The target is a DUF1499 domain-containing protein from rosids.

Target sequence: MWNYNGGRKKPVNREVAMEELLQVIKSTKPDKFTPRIMEIKNDYVRVEYEGPILGFVDDVEFWFPPGKDSLVEYRSASRLGSFDFDFNRKRIKALRQELEKKGWASKDSF

Starting minibinder: MTALEAELLRQARALVRAVVRKGVRDPAEKAETFYVFMTIYVYFVGDPDTGEKIGLSDAERRDLIRRIRRLRRALQ

This is the structural model for those sequences.
């Protein structure tokens, strides 16, 4: 889970946070997987990440839970099931690092 | 790209589709599938951590094709 205001002094609203998320998704190609934004709603984004050459596809979702200040939930999973080769973890880490530059934070054990 | 490389790629893509559709339950088949996918990924794309590719001889390419065909038969 991420907090899109957790690393900044001047909070932004959900619309700005969504714009920041979409920009990072479009500009980040971890492990050479290419993002395709499949669905955008006010509080939800679904992205397909297609690997180079072999046809691996991973599904990534983000959502902004109603009534939860500045929180974003995420999921990243391979269509190959258990054969994800750590791509999902690395993808989430890469996206988090870019979002942290914009003032987002992880709410984990810190 | 050579005809042998094109065949390897075609077989690899077919295996990906078969695994997505059917899944792999047997632990030995999982390990073989992981080995095959990782080897082909590093050959065509590069190591996920370093970006460096490996080379494969024609004998190694043919061996991978044989392994893929065996795995695909097991998934039928």
């Amino acid at each position: 889970m991420w907090n899109y205001n957790g690393g900044r002094k001047k909070p932004v609203n959900r619309e700005v946070a969504m714009e920041e998320l979409l920009q990072v998704i479009k500009s980040t190609k971890p492990d050479k997987f290419t993002p395709r934004i499949m669905e955008i709603k006010n509080d939800y984004v679904r992205v397909e990440y297609e690997g180079p050459i072999l046809g691996f596809v991973d599904d990534v979702e983000f959502w902004f839970p109603p009534g939860k200040d500045s929180l974003v939930e995420y999921r990243s999973a391979s269509r190959l099931g258990s054969f994800d080769f750590d791509f999902n973890r690395k993808r989430i880490k890469a996206l988090r690092q870019e979002l942290e530059k914009k003032g987002w934070a992880s709410k984990d054990s810190f | 790209m050579t005809a042998l490389e094109a065949e390897l790629l075609r077989q690899a893509r077919a295996l990906v589709r078969a695994v997505v559709r059917k899944g792999v339950r047997d632990p030995a088949e999982k390990a073989e599938t992981f080995y095959v996918f990782m080897t082909i990924y590093v050959y065509f794309v590069g190591d996920p951590d370093t970006g460096e590719k490996i080379g494969l001889s024609d004998a190694e390419r043919r061996d991978l094709i044989r392994r893929i065909r065996r795995l695909r038969r097991a998934l039928q």

All structures and outcomes here are computed predictions, untested by experiment.

Binder A12 grazes target L54, while binder F37 rests against target F56, L80 and F85. What does A12→H/F37→L do?

Result: It scores level with the starting design, which remains the current lead. H12 meets target L54 and F56 and hydrogen-bonds to the L54 backbone, while L37 trades target F56 and L80 for F83. Gains and losses may cancel.

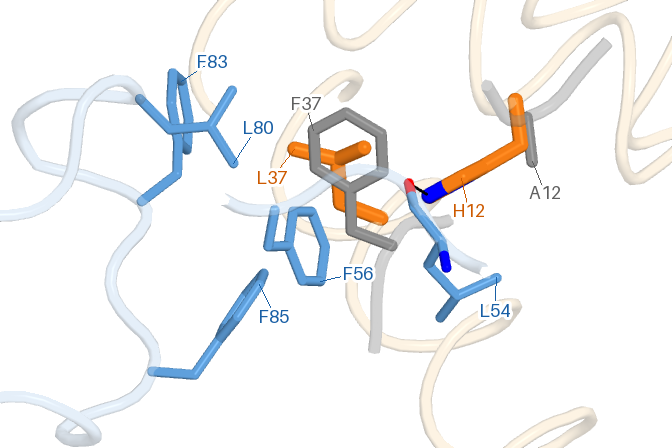
A12→H/F37→L, with old side chains gray, new ones orange, and target L54, F56, L80, F83 and F85 blue. Each close-up shows one of several predicted models, with close polar atoms joined by dashes; the text goes by what most predictions agree on, which may be fewer bonds.

Binder Y41 lies against target L54, F56 and F87 and hydrogen-bonds to the backbone of target D31. How does A12→E/Y41→N fare, changing it along with the alanine near target L54?

Result: The pair scores far below the current lead. No reliable bound arrangement emerges, though polar groups plausibly suit this hydrophobic surface poorly.

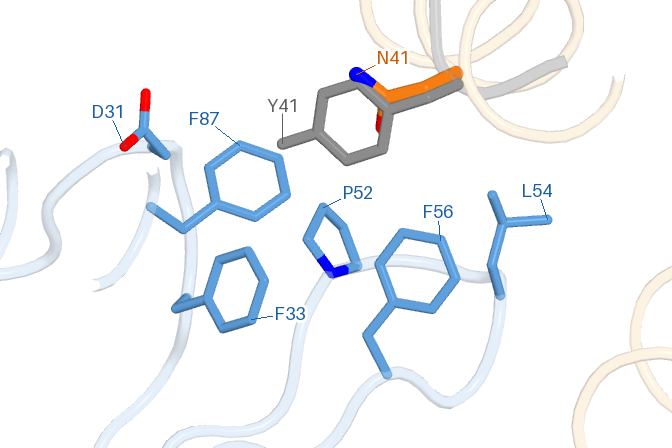
Y41→N, overlaid on the earlier pose, near target D31, L54, F56 and F87.

What about I40→T/Y41→W, replacing that tyrosine and its neighbor, which also touches target L54?

Result: The calculation strongly disfavors it, and the binder cannot be placed with confidence. Either threonine's polarity or tryptophan's bulk could be responsible; this trial cannot separate them.

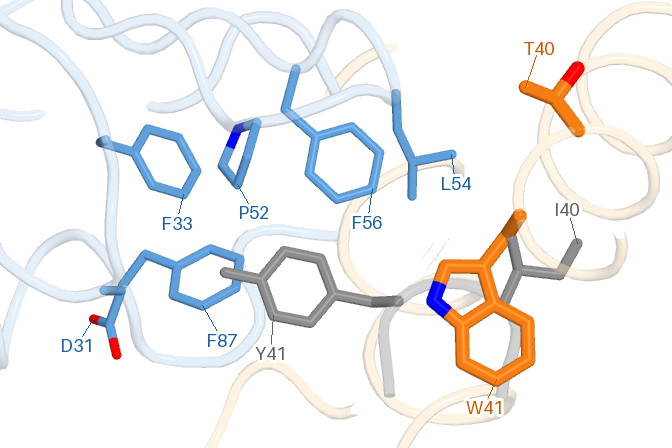
I40→T/Y41→W, overlaid on the earlier pose, near target F33, P52, L54 and F56.

Binder L9 leans on target I53. Does shortening it with L9→A matter?

Result: Hardly, and the current lead stays. A9 only brushes target I53, but binder R13 now contacts that residue, perhaps compensating.

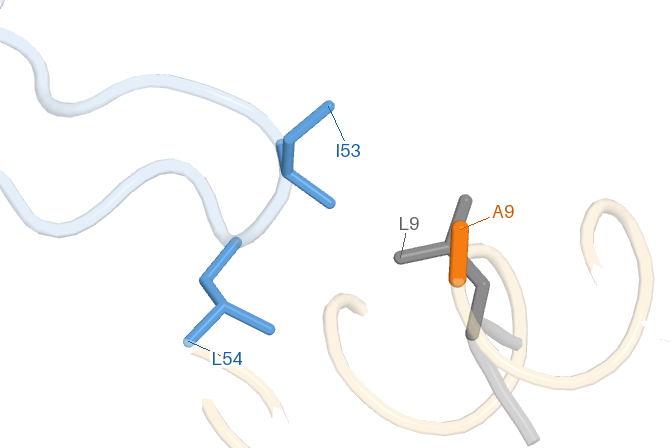
L9→A beside target I53 and L54.

What happens with Y41→I, where tyrosine contacts target L54, F56, F87 and the D31 backbone?

Result: Predicted binding is about the same, and the substitution is not kept. I41 loses the hydrogen bond but retains the hydrophobic partners, suggesting that packing matters more here than the hydroxyl.

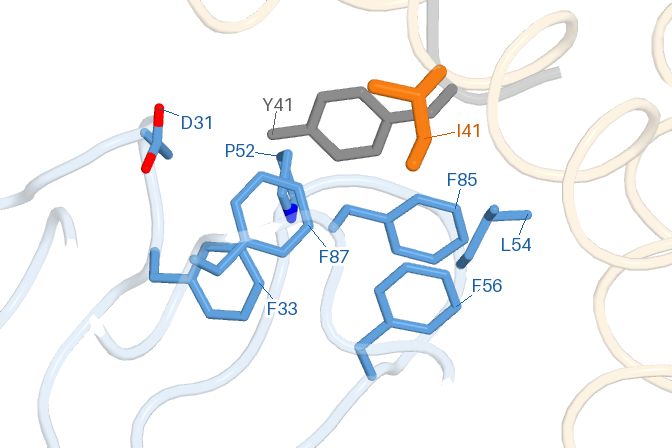
Y41→I among target D31, L54, F56 and F87.

And if Y41→W alone replaces the tyrosine among those same target residues?

Result: This design is predicted to bind more tightly and becomes the current lead. W41 keeps target F56 and F87, gives up L54 and the hydrogen bond, and reaches target F33 and P52. Its larger ring probably fills the site better. The earlier setback with this tryptophan now points to I40→T, alone or in combination.

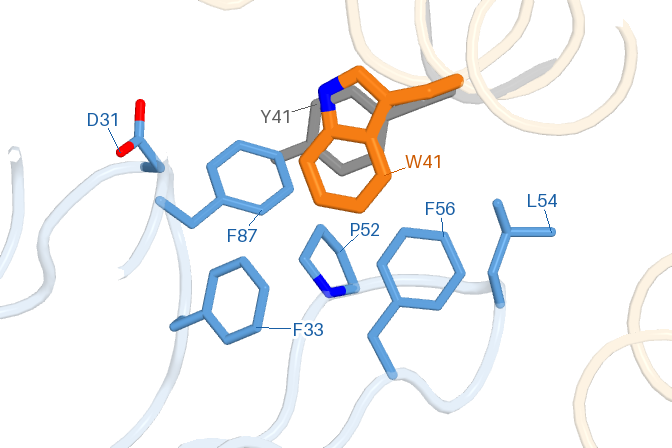
Y41→W among target F33, P52, F56 and F87.

Binder K30 lies against the ring of target F83. How does a purely hydrophobic replacement, K30→L, compare?

Result: It scores below the current lead. L30 still touches target F83, so the contacts do not explain the drop.

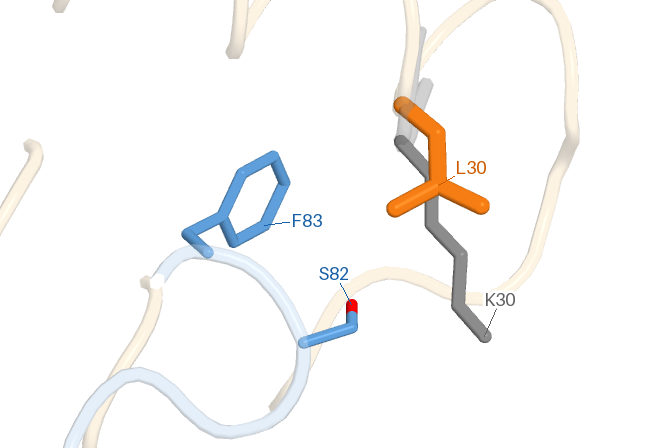
K30→L beside target S82 and F83.

Binder V19 touches target L80 and shares target F83 with binder K30. What follows from V19→I/K30→P?

Result: The modelled interface deteriorates. P30 keeps target F83, but binder I19 and V24 lose it, and binder V20 and F37 lose target L80. Proline may disturb the second helix, although the larger isoleucine could also shift the packing.

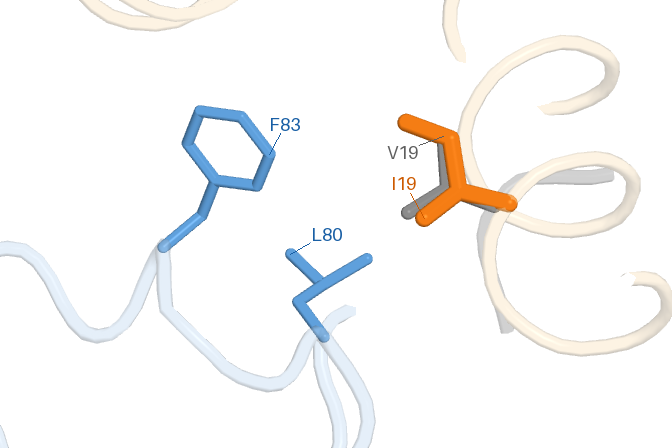
V19→I beside target L80 and F83.

Binder L9 contacts target I53, and binder F34 sits against target F83 and F85. Where does L9→I/F34→R land?

Result: It scores above the current lead and replaces it. Both positions keep their partners, leaving the gain unexplained and neither substitution singled out. Arginine's long stem can lie along aromatic rings while its charge stays in water, which may be why it fits.

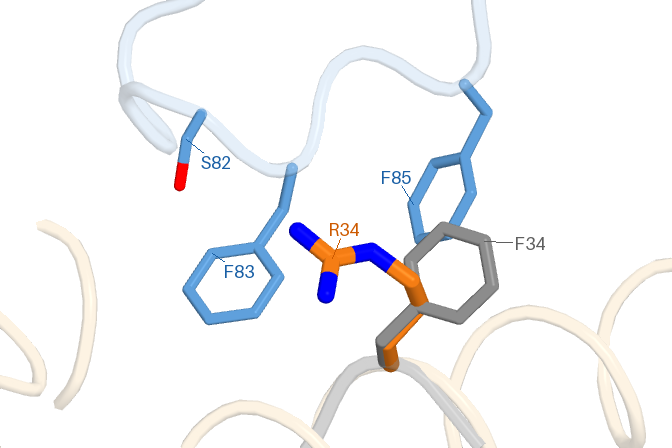
F34→R beside target S82, F83 and F85.

In a binder loop, D49 forms a salt bridge with target K90. What does the extra methylene of D49→E bring?

Result: The calculation shows no real preference, so D49 stays. E49 loses the bridge and approaches the like charge of target D86, suggesting that this bridge contributes little.

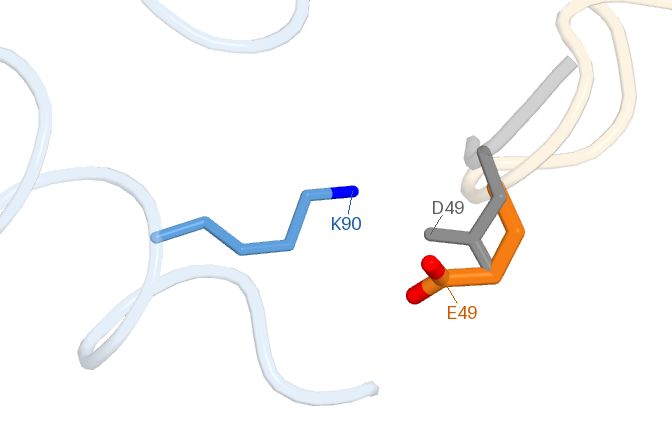
D49→E near target K90.

On the binder's first helix, V16 meets target F56, and V20 meets target R79 and L80. What is the effect of V16→D/V20→A?

Result: The variant is predicted to bind far more weakly. D16 sits against target F56 and L80, while A20 keeps only target R79, and binder V19 and V24 lose target F83. Burying a carboxylate among hydrophobic groups is probably costly, though the smaller alanine may share the blame.

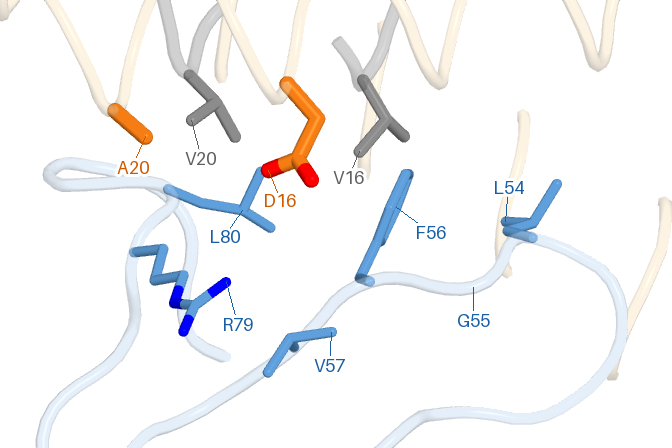
V16→D/V20→A near target F56, R79 and L80.

Binder D63, on the third helix, has no consistent target contact. Does reversing its charge with D63→R register?

Result: The score is essentially unmoved, and the current lead stands. R63 finds no steady partner either, presumably lying too far away.

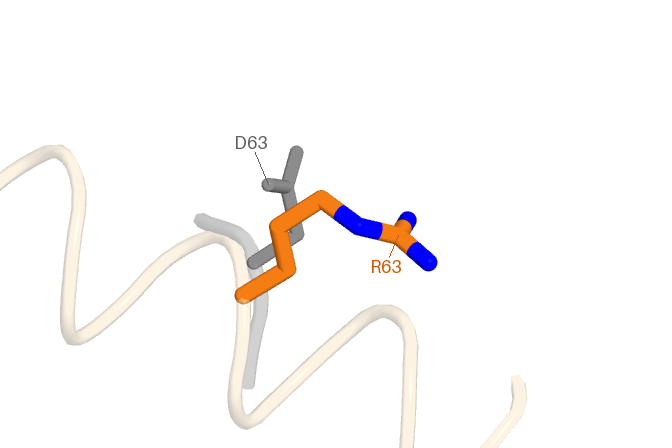
D63→R, with no target residue near enough to draw.

Binder K30 touches target F83, while binder P48 contacts target F87 and hydrogen-bonds through its backbone to target K90. How does K30→N/P48→L do?

Result: It is disfavored by the calculation. Both ring contacts survive, but target K90 loses that hydrogen bond and its salt bridge with binder D49. The altered loop or the missing charge at binder position 30 might account for the decline.

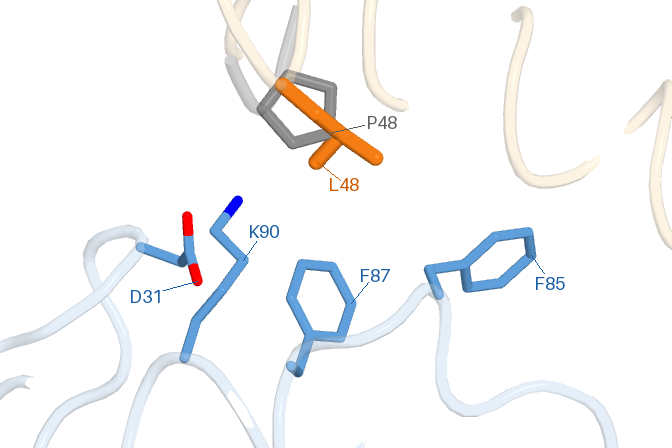
P48→L near target D31, F87 and K90.

Suppose the lysine against target F83 and the isoleucine against target L54 both change conservatively, as K30→R/I40→V. What then?

Result: The pair scores alongside the current lead and is not carried forward. Both contacts persist, and R30 adds a hydrogen bond to target S82. Preserving a long cation and a hydrophobic side chain appears sufficient.

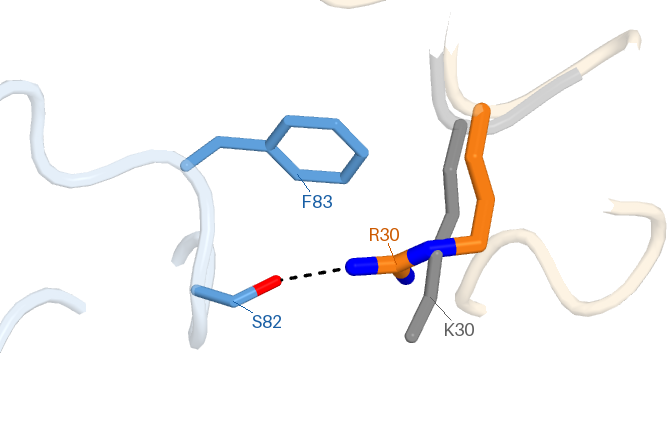
K30→R beside target S82 and F83.

Binder R34 lies against target F83 and F85, and binder M38 also meets target F85. What comes of R34→V/M38→Y?

Result: Expected binding changes little, leaving the current lead in place. Both replacements keep their partners, while target F83 gains binder F37 and loses binder V19 and V24. This patch seems to accept several shapes.

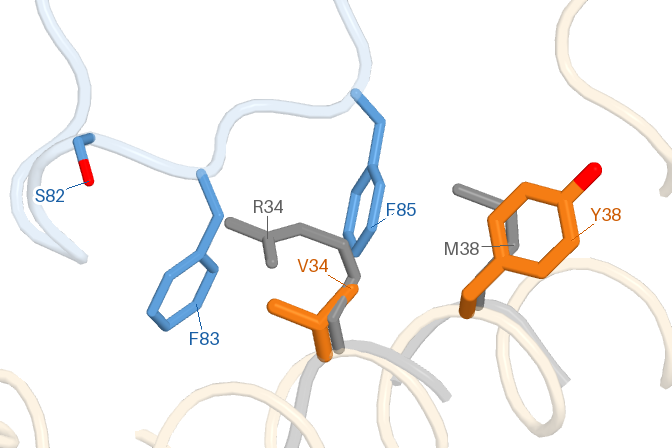
R34→V/M38→Y beside target F83 and F85.

Binder V19 contacts target L80 and F83, and binder P48 contacts target F87 and K90. How does the calculation treat V19→A/P48→R?

Result: It favors the pair, which becomes the current lead. R48 keeps target F87, forms a salt bridge with target D31 and hydrogen-bonds to the backbone of target F85. A19 merely skims target L80. Elsewhere, binder R13 gains a salt bridge with target E50, and binder R34 bonds to the backbone of target D84. These links plausibly outweigh R48's proximity to the positive target K90 and the loss of binder D49's bridge, though neither substitution is tested alone.

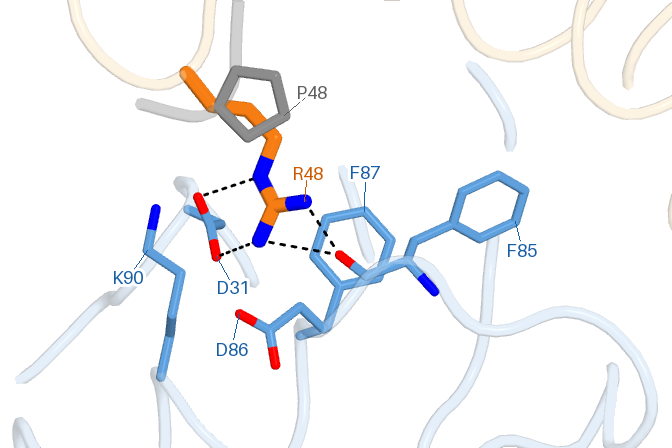
P48→R among target D31, F85, F87 and K90.

Binder R13 now pairs with target E50, bonds to the I53 backbone and touches L54; binder V20 contacts target R79 and L80. What does R13→Y/V20→A yield?

Result: The modelled interface deteriorates sharply. Y13 retains only target L54, and A20 only target L80. Losing arginine's polar links is a likely cause, but V20→A also appears in an earlier large drop and may contribute.

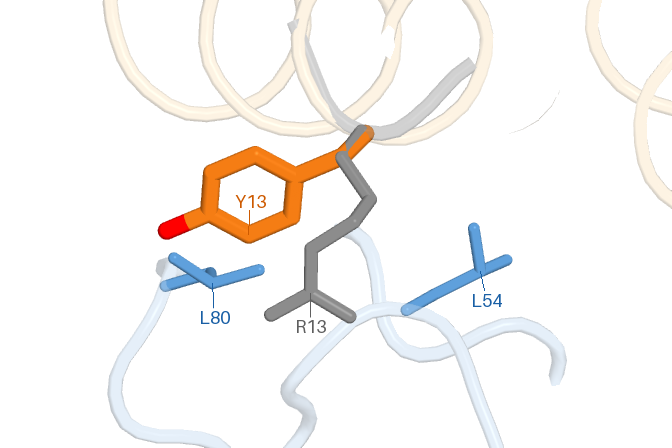
R13→Y near target L54 and L80, with the old binder overlaid on the new pose.

Binder A12 scarcely reaches target L54, while binder F37 now spans target L54, F56, L80 and F85. What should we expect of A12→M/F37→L?

Result: It scores far below the current lead. M12 contacts target L54 and F56, but L37 keeps only target F56 and F85. Binder R13 loses its bridge to target E50, and binder V16 loses target F56. Since F37→L is tolerated alongside H12 in the starting design, leucine alone is an incomplete explanation; methionine may crowd its neighbors, or the current lead may depend more on phenylalanine.

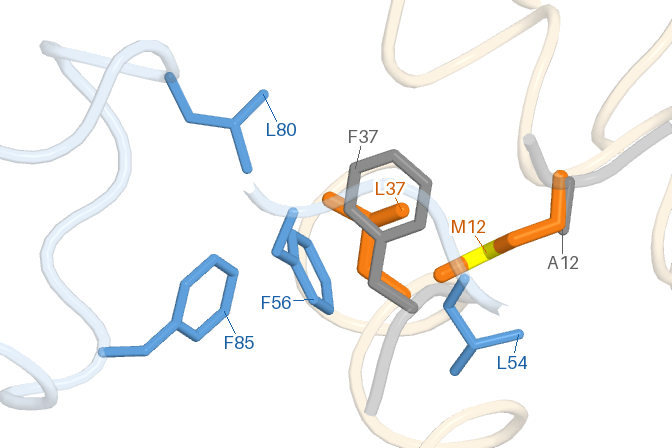
A12→M/F37→L among target L54, F56, L80 and F85.

The best design overall carries L9→I/V19→A/F34→R/Y41→W/P48→R. It scores far above the start, and its interface is predicted with confidence.

Final sequence: MTALEAELIRQARALVRAAVRKGVRDPAEKAETRYVFMTIWVYFVGDRDTGEKIGLSDAERRDLIRRIRRLRRALQ

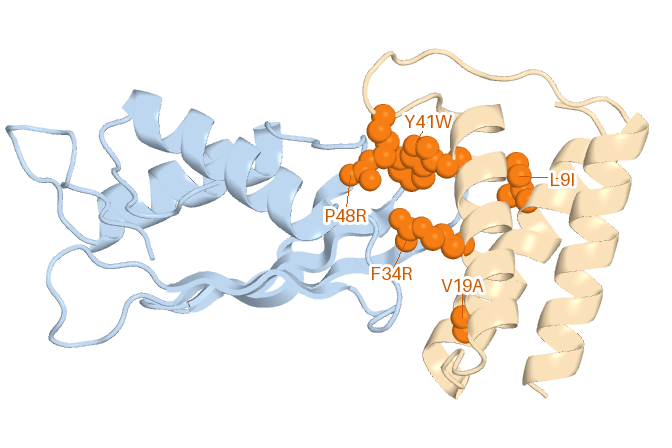
The final complex, with the target pale blue, the binder pale orange and side chains differing from the start as orange spheres.

What, then, does this target want? The predictions favor hydrophobic cover for target I53, L54, F56, L80, F83, F85 and F87, supplied by binder residues including V16, V20, F37, I40 and W41. Tryptophan at binder position 41 has the clearest support, as the only substitution to bring a gain by itself.

Around that core, the predictions favor long, positive binder side chains: R13 toward target E50, R48 toward target D31, and lysine or arginine at position 30 beside target F83, although much of this evidence comes from paired substitutions. Binder positions 9, 34, 38, 49 and 63 tolerate the changes tried.

The calculation disfavors leucine at binder position 30. Paired trials also suggest avoiding proline or asparagine there, acids at 12 or 16, small polar residues at 40 or 41, tyrosine at 13, alanine at 20, and methionine at 12 together with leucine at 37.